Q: The target is the regulatory protein RecX from Cyclobacteriaceae, possibly one domain of it, and the binder is a nanobody. Both chains are numbered sequentially from their first residue.
Target sequence: MSLPEKENLGQMASLESLPSEVWNRAASFCAYQERCELEVRAKLQELEVPDALIGSVLERLAEEGFLDERRFVESFVRGRFSIKKWGRVRIRQELKLRGISDELILFGMELIEDEVYQEVLNGLADRKWAATREANPFIKKAKLQRFLLFRGFETDLIRETMERLSRQPS
Starting nanobody: QVQLQESGGGLVQPGGSLRLSCAASGSVSSILSMGWYRQPPGKQREWVATITSGGKTNYADSVKGRFAISRDNAKNTVYLQMNDLKPEDTAVYYCNALTSAGVSWGQGTQVTVSS

Backbone model:
């Protein structure tokens, strides 16, 4: 007998009664890629972990290093900025939707070097401008603005970029 | 998979109140969180509030204490109660939902705060 006699102690022994298969699947989900707490919660619900236990399972996953929202933010920001070329506005909005704290979002934004950020914005803008077959300059600028706003770049930076491209000889 | 429909927008005087609704349909069991965003005239869309499947809420500083997000699971509907409205709150308000497949958006509802 490794636990107190377990009748009427189900809530106290419930985490310890979690099937090892359920634990292994939850831990493997986290090990496959960095996860935020919201994603892991949804996985635990899919695995039919009782709602009363979910908080305890999340705490144990965090204690054992499977769940770490700081690592999640680091991975998310680097992936979305470096690979998908999202701007800060969109990255911040997506982290808010995932329930990430303001402190961790600030940490994430600090990972993006301002000079590198400007280079990415300029590169995207230059390529979009060159690829846009539009004779009307007003419509061409509107298409560029829409494209950059959708990727989540700041409006003041977009305006400066469009002013730069407008000065270039055609 | 998830379709969202906002309602409840309109014209209101400063200091007034509105309640926005966002009805979700389709694969609603896959929703991880829902949020409200707004796009003021000539400005970029900005985050307003989020409610997670676990019921955790969070708000932008500009609306804290005036706006409240809530959820009715029986109706698969999220609400945004907006009190003490200001002209700066004028915007198209969008609902969204996060699933494992990504983010779904509603079509938006106009809120205009003007005397």
């Amino acid at each position: 007998m490794s636990l107190p006699e377990k009748e009427n102690l189900g809530q106290m022994a419930s985490l310890e009664s979690l099937p090892s298969e359920v634990w292994n699947r939850a831990a493997s989900f986290c090990a496959y890629q960095e996860r935020c707490e919201l994603e892991v919660r949804a996985k635990l619900q899919e695995l039919e972990v009782p709602d009363a236990l979910i908080g305890s399972v999340l705490e144990r996953l965090a204690e054992e290093g499977f769940l770490d929202e700081r690592r999640f933010v680091e991975s998310f920001v680097r992936g979305r900025f470096s690979i998908k070329k999202w701007g800060r506005v969109r990255i911040r909005q997506e982290l808010k939707l995932r329930g990430i704290s303001d402190e961790l979002i600030l940490f994430g934004m600090e990972l993006i070097e301002d000079e590198v950020y400007q280079e990415v914005l300029n590169g995207l803008a230059d390529r979009k401008w060159a690829a846009t077959r539009e004779a009307n300059p007003f419509i061409k600028k509107a298409k560029l603005q829409r494209f950059l706003l959708f990727r989540g770049f700041e409006t003041d930076l977009i305006r400066e970029t469009m002013e730069r491209l407008s000065r270039q000889p055609s | 998979q998830v379709q969202l429909q906002e309602s409840g927008g309109g014209l209101v005087q400063p200091g007034g109140s509105l309640r926005l609704s966002c009805a979700a349909s389709g694969s609603v069991s896959s929703i991880l969180s829902m949020g409200w965003y707004r796009q003021p005239p000539g400005k970029q869309r900005e985050w307003v509030a989020t409610i997670t499947s676990g019921g955790k809420t969070n708000y932008a500083d500009s609306v804290k204490g005036r706006f409240a997000i809530s959820r009715d699971n029986a109706k698969n509907t999220v609400y945004l109660q907006m009190n003490d409205l200001k002209p700066e709150d004028t915007a198209v308000y969008y609902c969204n939902a996060l699933t494992s497949a990504g983010v779904s958006w509603g079509q938006g509802t106009q809120v205009t705060v003007s005397s």
Every structure and binding effect discussed here is a computed prediction, not a measurement. Take arginine in place of Thr50, in the nanobody's CDR2, as the first variant. How does it compare with the starting design, the first parent?

A: It underperforms the parent in silico, so the parent stays. Thr50 is a small side chain packed against the target's Leu97. With Arg50 the model finds no dependable pose, so no new contacts can be read. A likely problem is charge and bulk: the target's Lys96 and Arg98, both positive, flank Leu97.

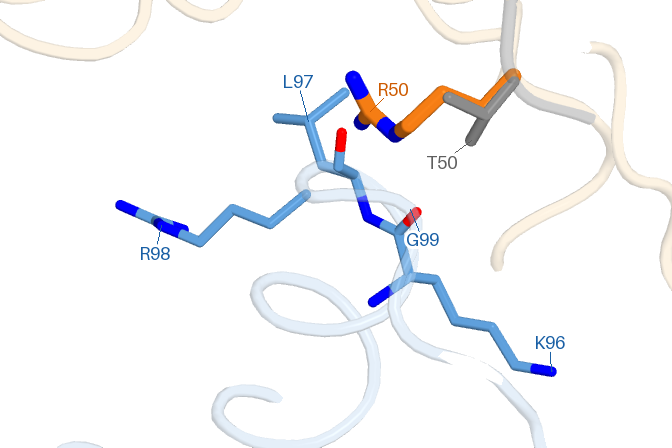
Close-up of arginine in place of the nanobody's Thr50, laid onto the earlier design's pose, with the old side chain gray, the new one orange and the target's Lys96, Leu97, Arg98 and Gly99 blue. Dashes in these pictures mark polar contacts in a single prediction; the text counts only contacts that most of the models share.

Q: Staying with the starting design, what does phenylalanine in place of Leu32, in CDR1, do?

A: Predicted affinity falls, and the substitution is dropped. Leu32 only grazes the target's Leu38 and Ala42. The predicted placement of Phe32 is too uncertain to interpret, though its larger ring may simply fit less well here than leucine.

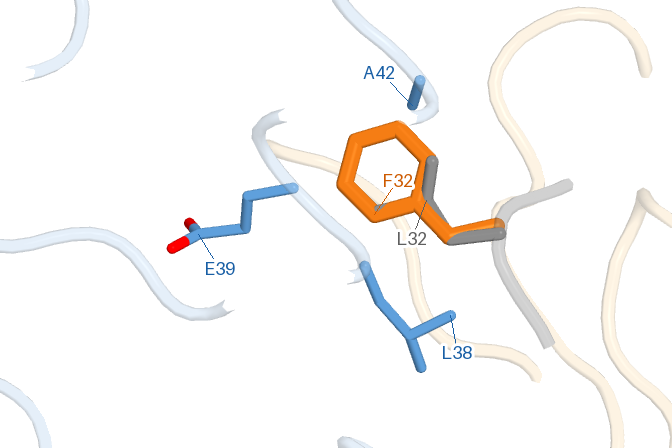
Close-up of phenylalanine in place of the nanobody's Leu32, with the target's Leu38, Glu39 and Ala42.

Q: The next variant of that same parent carries two substitutions: proline in place of Gly35 in CDR1 and histidine in place of Asn96 in CDR3. What happens?

A: The pair underperforms in silico and is not kept. In the parent, Gly35 lies at the edge of contact with the target's Leu97, while Asn96 packs against that same leucine. Neither new residue has a trustworthy pose. Proline is rigid and could disturb the loop, but the two changes came together, so the loss can't be assigned to either.

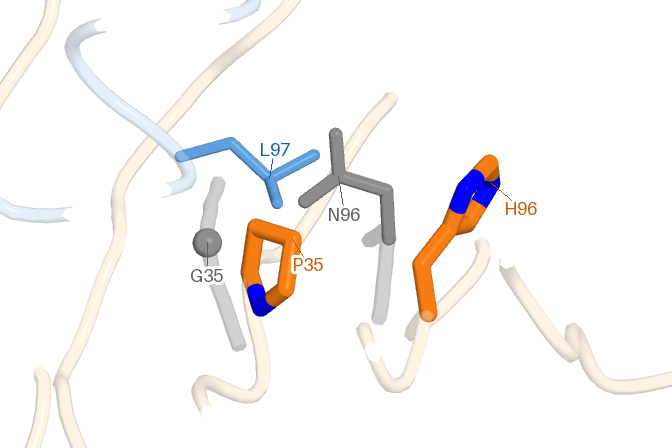
Close-up of proline in place of the nanobody's Gly35 and histidine in place of its Asn96, with the target's Leu97.

Q: The parent is still the starting design. How does proline in place of Leu98, in CDR3, fare?

A: Its predicted affinity falls too, leaving the parent unchanged. Leu98 packs on the target's Leu97 and Arg98, a contact suited to a flexible hydrophobic side chain. Proline is smaller and stiffer, which plausibly costs some of that packing, but the model gives no reliable pose to confirm it.

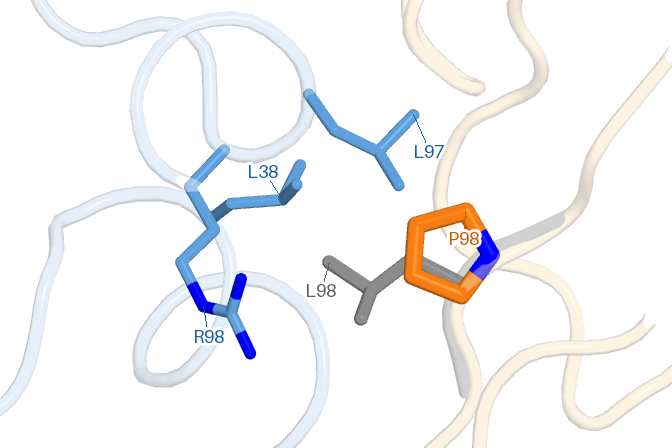
Close-up of proline in place of the nanobody's Leu98, laid onto the earlier design's pose, with the target's Leu38, Leu97 and Arg98.

Q: And glutamate in place of Thr57, in CDR2, on the same parent?

A: This variant underperforms in silico and is set aside. Thr57 has no lasting contact with the target, and Glu57 has no well-defined pose. The contacts therefore don't explain the drop.

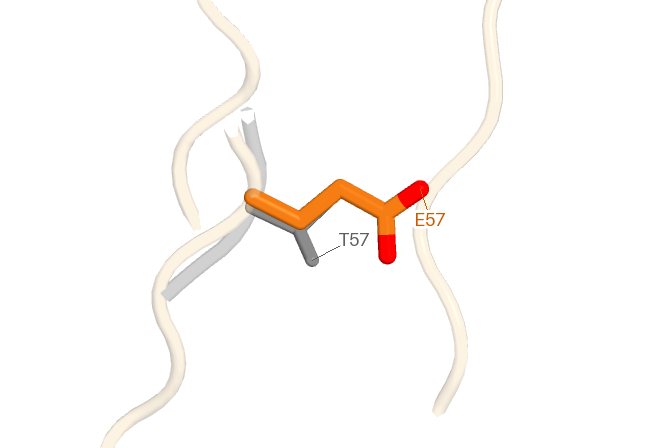
Close-up of glutamate in place of the nanobody's Thr57, with no target residue close enough to be drawn.

Q: Back at position 98 of the starting design, what does phenylalanine in place of Leu98 do?

A: It outperforms the parent in silico and becomes the new parent. Leu98 touches the target's Leu97 and Arg98; Phe98 keeps both and also packs on the target's Cys36 and Glu39. The larger aromatic surface probably accounts for the wider contact.

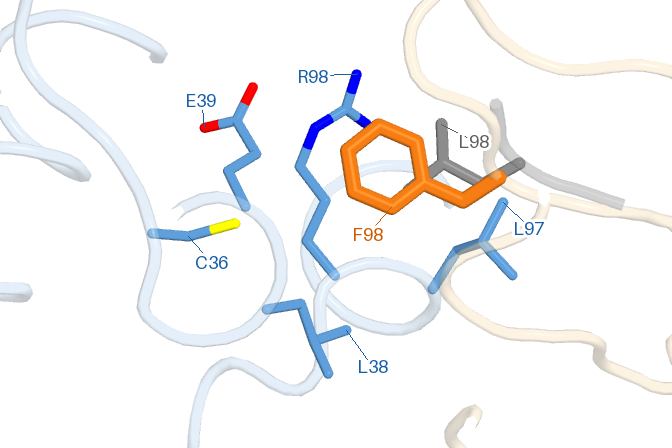
Close-up of phenylalanine in place of the nanobody's Leu98, with the target's Cys36, Leu38, Glu39, Leu97 and Arg98.

Q: With Phe98 now in the parent, what follows from phenylalanine in place of Asn96, also in CDR3?

A: Predicted affinity falls, so Asn96 remains. Phe96 still packs on the target's Leu97, but the whole pose shifts. The nanobody's Thr50 gains a hydrogen bond to the backbone of the target's Lys96, and its Lys56 and Asn58 each gain one to the backbone of Gly99. In exchange, Leu32 loses its packing on the target's Glu39, and Gln44 loses Val89 and Glu154. Perhaps the bulky ring forces a poorer overall fit; the extra hydrogen bonds don't rescue the prediction.

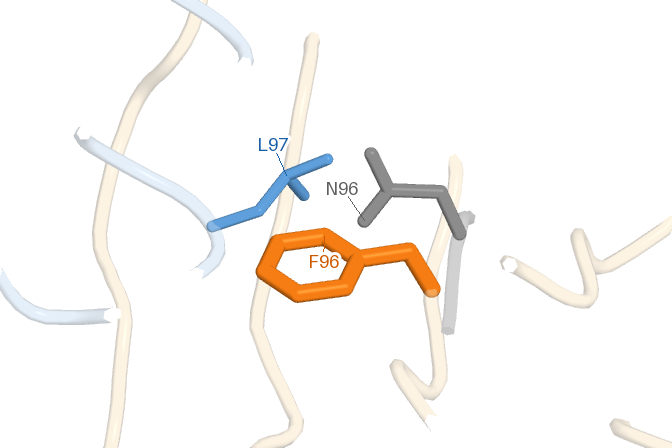
Close-up of phenylalanine in place of the nanobody's Asn96, with the target's Leu97.

Q: What if the Phe98 parent takes tyrosine in place of Ser33, in CDR1?

A: The variant falls far behind the parent in silico and is rejected. Ser33 is small, and its side chain hydrogen-bonds to the backbone of the target's Leu97. Tyrosine also has a hydroxyl, so its much greater size is the likelier difficulty. Its modelled position is too unsure to show what replaces the lost contact.

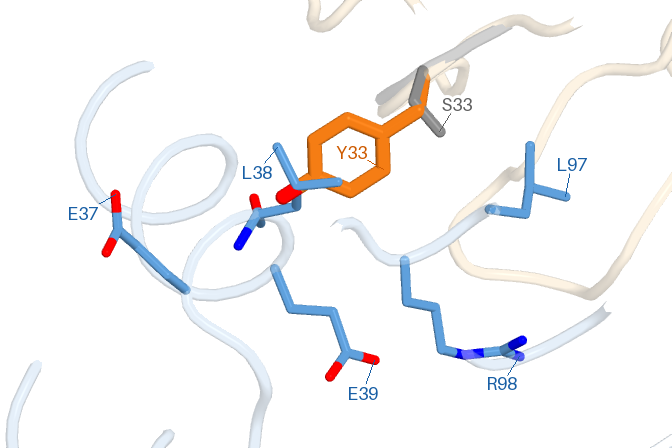
Close-up of tyrosine in place of the nanobody's Ser33, laid onto the earlier design's pose, with the target's Glu37, Leu38, Glu39, Leu97 and Arg98.

Q: Still on the Phe98 parent, how does histidine in place of Val103, in CDR3, compare?

A: It outperforms the parent in silico and is carried forward. The contacts alone don't make that obvious: Val103 packs on the target's Leu97, whereas His103 only skims Leu97 and Glu94. The pose also shifts, costing the nanobody's Tyr37 its contacts with Gln93 and its Gln44 the packing on Val89. One possible benefit is a polar side chain near the acidic Glu94.

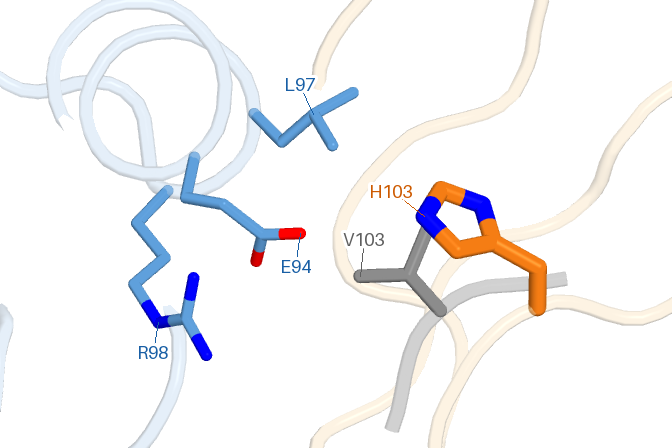
Close-up of histidine in place of the nanobody's Val103, with the target's Glu94, Leu97 and Arg98.

Q: The parent now has Phe98 and His103. What does aspartate in place of Gly54, in CDR2, change?

A: Predicted affinity rises, and Asp54 joins the parent. Gly54 has no side chain and scarcely meets the target's Leu38; Asp54 packs against it. The added reach is a reasonable explanation, although leucine offers nothing to pair with aspartate's charge.

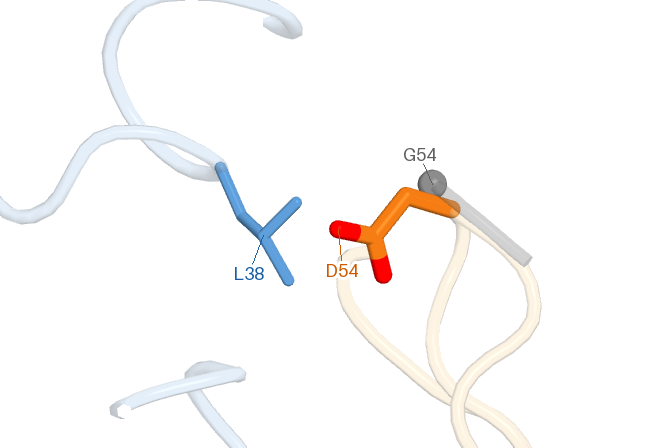
Close-up of aspartate in place of the nanobody's Gly54, with the target's Leu38.

Q: On this parent, what about tyrosine in place of Phe98?

A: It underperforms by a wide margin in silico, so Phe98 stays. Tyr98 gains a hydrogen bond to the target's Arg98 and still packs on it, but gives up the packing on Leu97. The added hydroxyl probably makes the side chain less suited to that hydrophobic leucine, and the new hydrogen bond doesn't compensate.

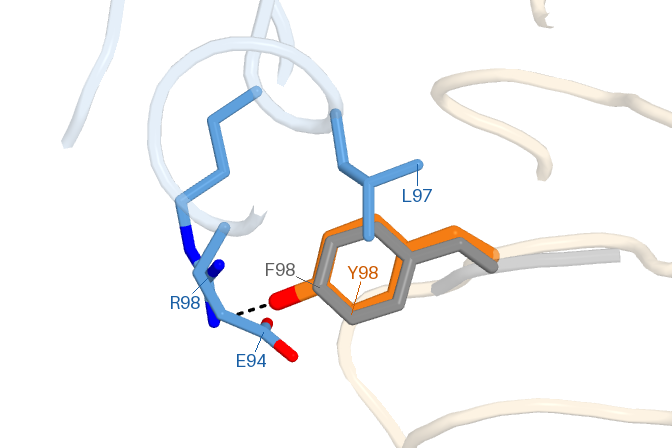
Close-up of tyrosine in place of the nanobody's Phe98, with the target's Glu94, Leu97 and Arg98.

Q: Position 33 again: what does proline in place of Ser33 do to the same parent?

A: Predicted affinity drops steeply, and the parent is unchanged. Ser33 again hydrogen-bonds through its side chain to the backbone of the target's Leu97. Proline's side chain cannot do that, which is one likely cost. No convincing pose emerges for Pro33.

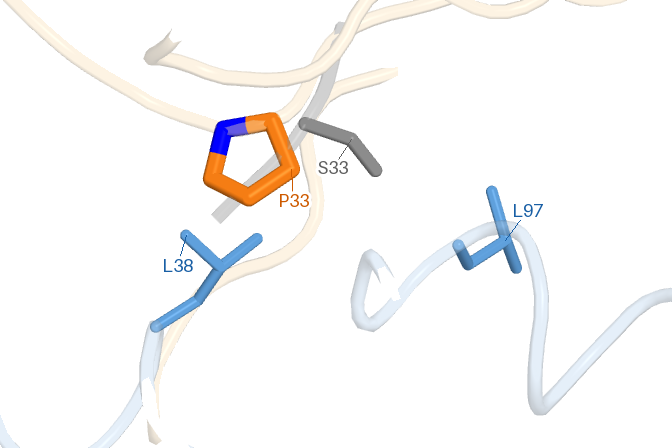
Close-up of proline in place of the nanobody's Ser33, laid onto the earlier design's pose, with the target's Leu38 and Leu97.

Q: Next to it, how does threonine in place of Met34 perform?

A: Predicted affinity is essentially level with the parent's, so Met34 is retained. Neither side chain makes a lasting contact with the target. Elsewhere, the nanobody's Lys56 loses a salt bridge with the target's Asp102, which suggests that this charged pair adds little to the prediction.

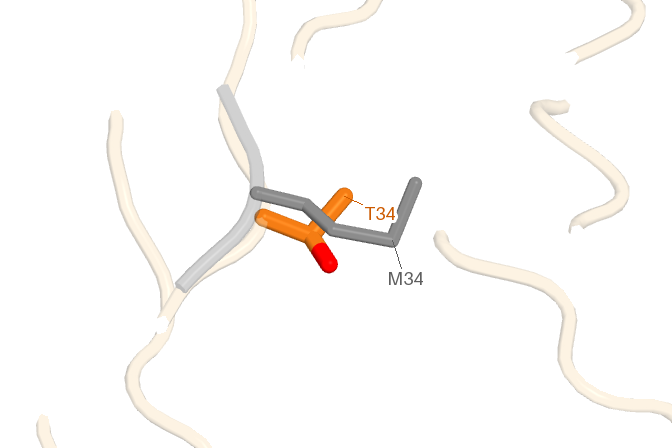
Close-up of threonine in place of the nanobody's Met34, with no target residue close enough to be drawn.

Q: The parent keeps Asp54, His103 and Phe98. What does isoleucine in place of Thr52, in CDR2, do?

A: It falls well short of the parent in silico and is discarded. Thr52 packs on the target's Leu38; Ile52 packs on Leu97 instead, and the neighbouring Asp54 loses its own contact with Leu38. The bulkier isoleucine may disturb this tight patch, so greater hydrophobicity is no advantage here.

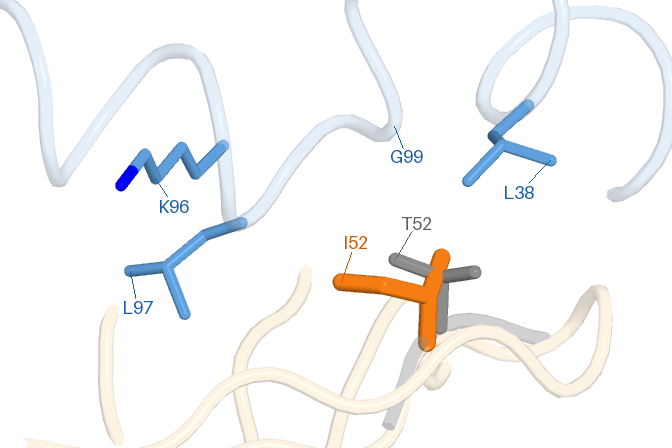
Close-up of isoleucine in place of the nanobody's Thr52, with the target's Leu38, Lys96, Leu97 and Gly99.

Q: Does phenylalanine in place of Leu32 behave differently on this newer parent?

A: No; predicted affinity falls sharply, and Leu32 stays. Both side chains pack on the target's Leu38 and Glu39, so the listed contacts don't explain the size of the loss. A ring too large for the space is a possibility, not something the contacts establish.

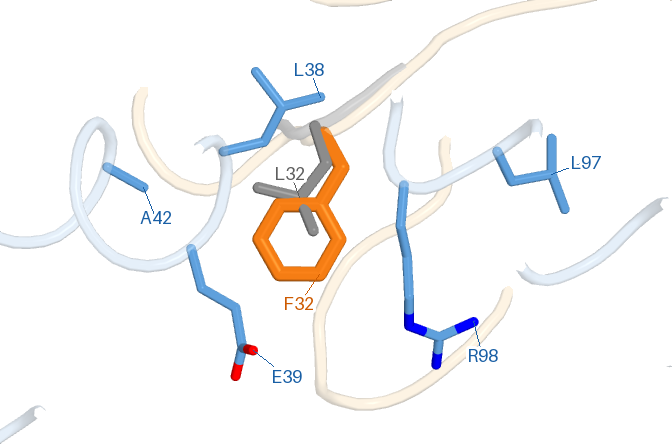
Close-up of phenylalanine in place of the nanobody's Leu32, with the target's Leu38, Glu39, Ala42, Leu97 and Arg98.

Q: Consider a double variant of that parent: lysine in place of Thr50 in CDR2 and asparagine in place of Ser100 in CDR3. What is the result?

A: The pair underperforms heavily in silico and goes no further. Thr50 lightly touches the target's Gln93 and Leu97, while Ser100 packs on Glu39. Neither replacement can be placed with confidence. Lys50 would bring positive charge near the target's Lys96 and Arg98, a plausible penalty, but the separate effect of Asn100 is unknown.

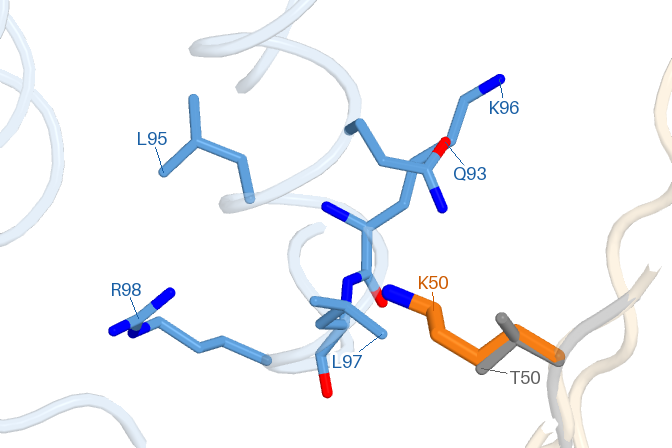
Close-up of lysine in place of the nanobody's Thr50, laid onto the earlier design's pose, with the target's Gln93, Leu95, Lys96, Leu97 and Arg98.

Q: What does alanine in place of His103 do to the parent?

A: Predicted affinity falls by a large amount, so His103 is kept. Its contacts with the target's Glu94 and Leu97 are light, yet removing most of the side chain is costly in the prediction. Alanine lacks histidine's size and polarity, which probably matter beside Glu94. Its own pose is unclear.

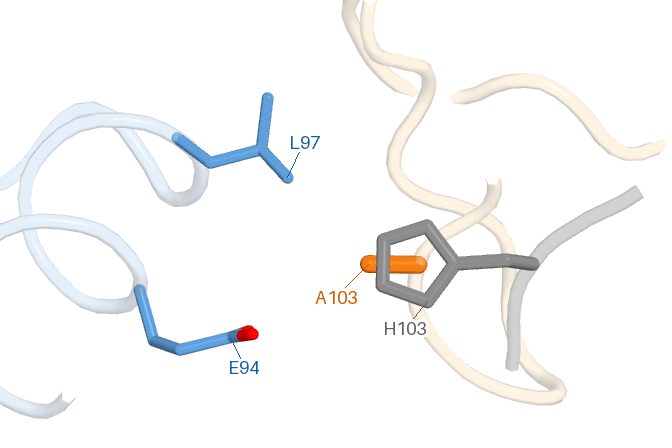
Close-up of alanine in place of the nanobody's His103, with the target's Glu94 and Leu97.

Q: Another double variant of the same parent has histidine in place of Asn58, in CDR2, and leucine in place of Phe98, in CDR3. How does it fare?

A: It outperforms the parent in silico, and both substitutions are adopted. His58 keeps Asn58's packing on the target's Lys96, and Leu98 keeps Phe98's packing on Leu97 and Arg98. Around them, the nanobody's Trp47 gains packing on Lys96, and His103 now packs on and hydrogen-bonds to Glu94. The Lys56 salt bridge with Asp102 disappears. The stronger His103 contact may help, but the gain can't be divided between the two substitutions.

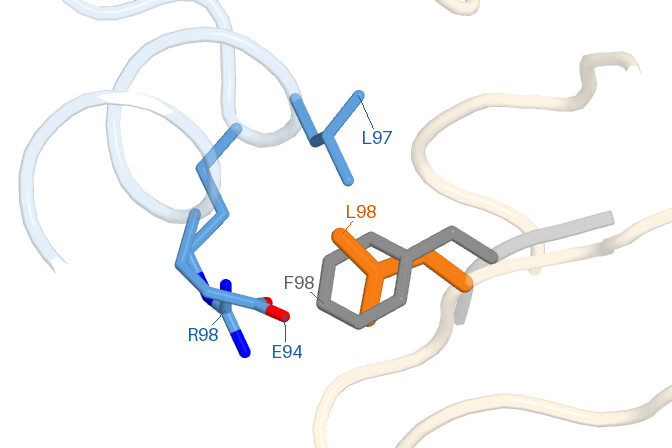
Close-up of leucine in place of the nanobody's Phe98, with the target's Glu94, Leu97 and Arg98.

Q: Which design finishes as the overall best, and how does it differ from the start?

A: That last variant does, and it outperforms the starting design by a wide margin in silico. It carries Asp54, His58 and His103; position 98 has returned to its original leucine.
Final nanobody: QVQLQESGGGLVQPGGSLRLSCAASGSVSSILSMGWYRQPPGKQREWVATITSDGKTHYADSVKGRFAISRDNAKNTVYLQMNDLKPEDTAVYYCNALTSAGHSWGQGTQVTVSS

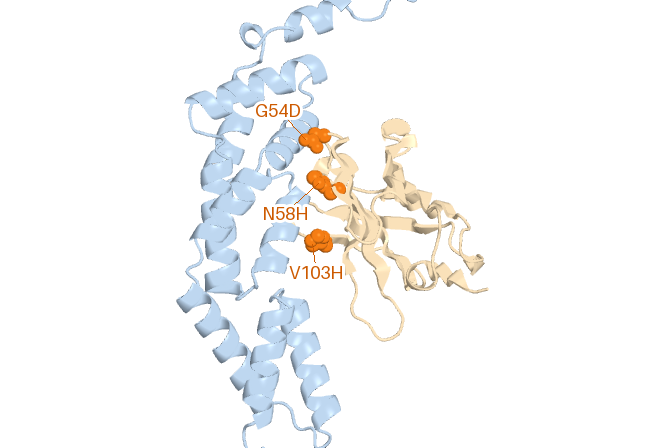
The whole final complex, with the target pale blue, the nanobody pale orange and the side chains that differ from the start as orange spheres.

Q: What, then, does this target want from a binder?

A: The predictions favor a close fit around the target's Leu38 and Leu97, with polar contacts at the edges. At position 33, they favor small serine, which hydrogen-bonds to the Leu97 backbone; tyrosine and proline both fare far worse. Leu32 is preferred to phenylalanine on both parents tested, and Thr52 to isoleucine beside Leu38. Asp54 adds useful contact there.

Position 98 needs a hydrophobic side chain against Leu97 and the neighbouring Arg98. Phenylalanine beats leucine on the starting design, but leucine returns in the winning pair, so the better choice may depend on its surroundings. Tyrosine and proline are disfavored. At position 103, histidine near Glu94 is preferred to valine and alanine. His58 against Lys96 is promising, though never tested alone.

Avoid bulk at position 96, where phenylalanine loses out, and be wary of positive charge at position 50: arginine alone is unfavorable, and lysine fails only as part of a pair. More hydrogen bonds, or a salt bridge at the rim, don't by themselves predict a better binder; keeping the central fit appears to matter more.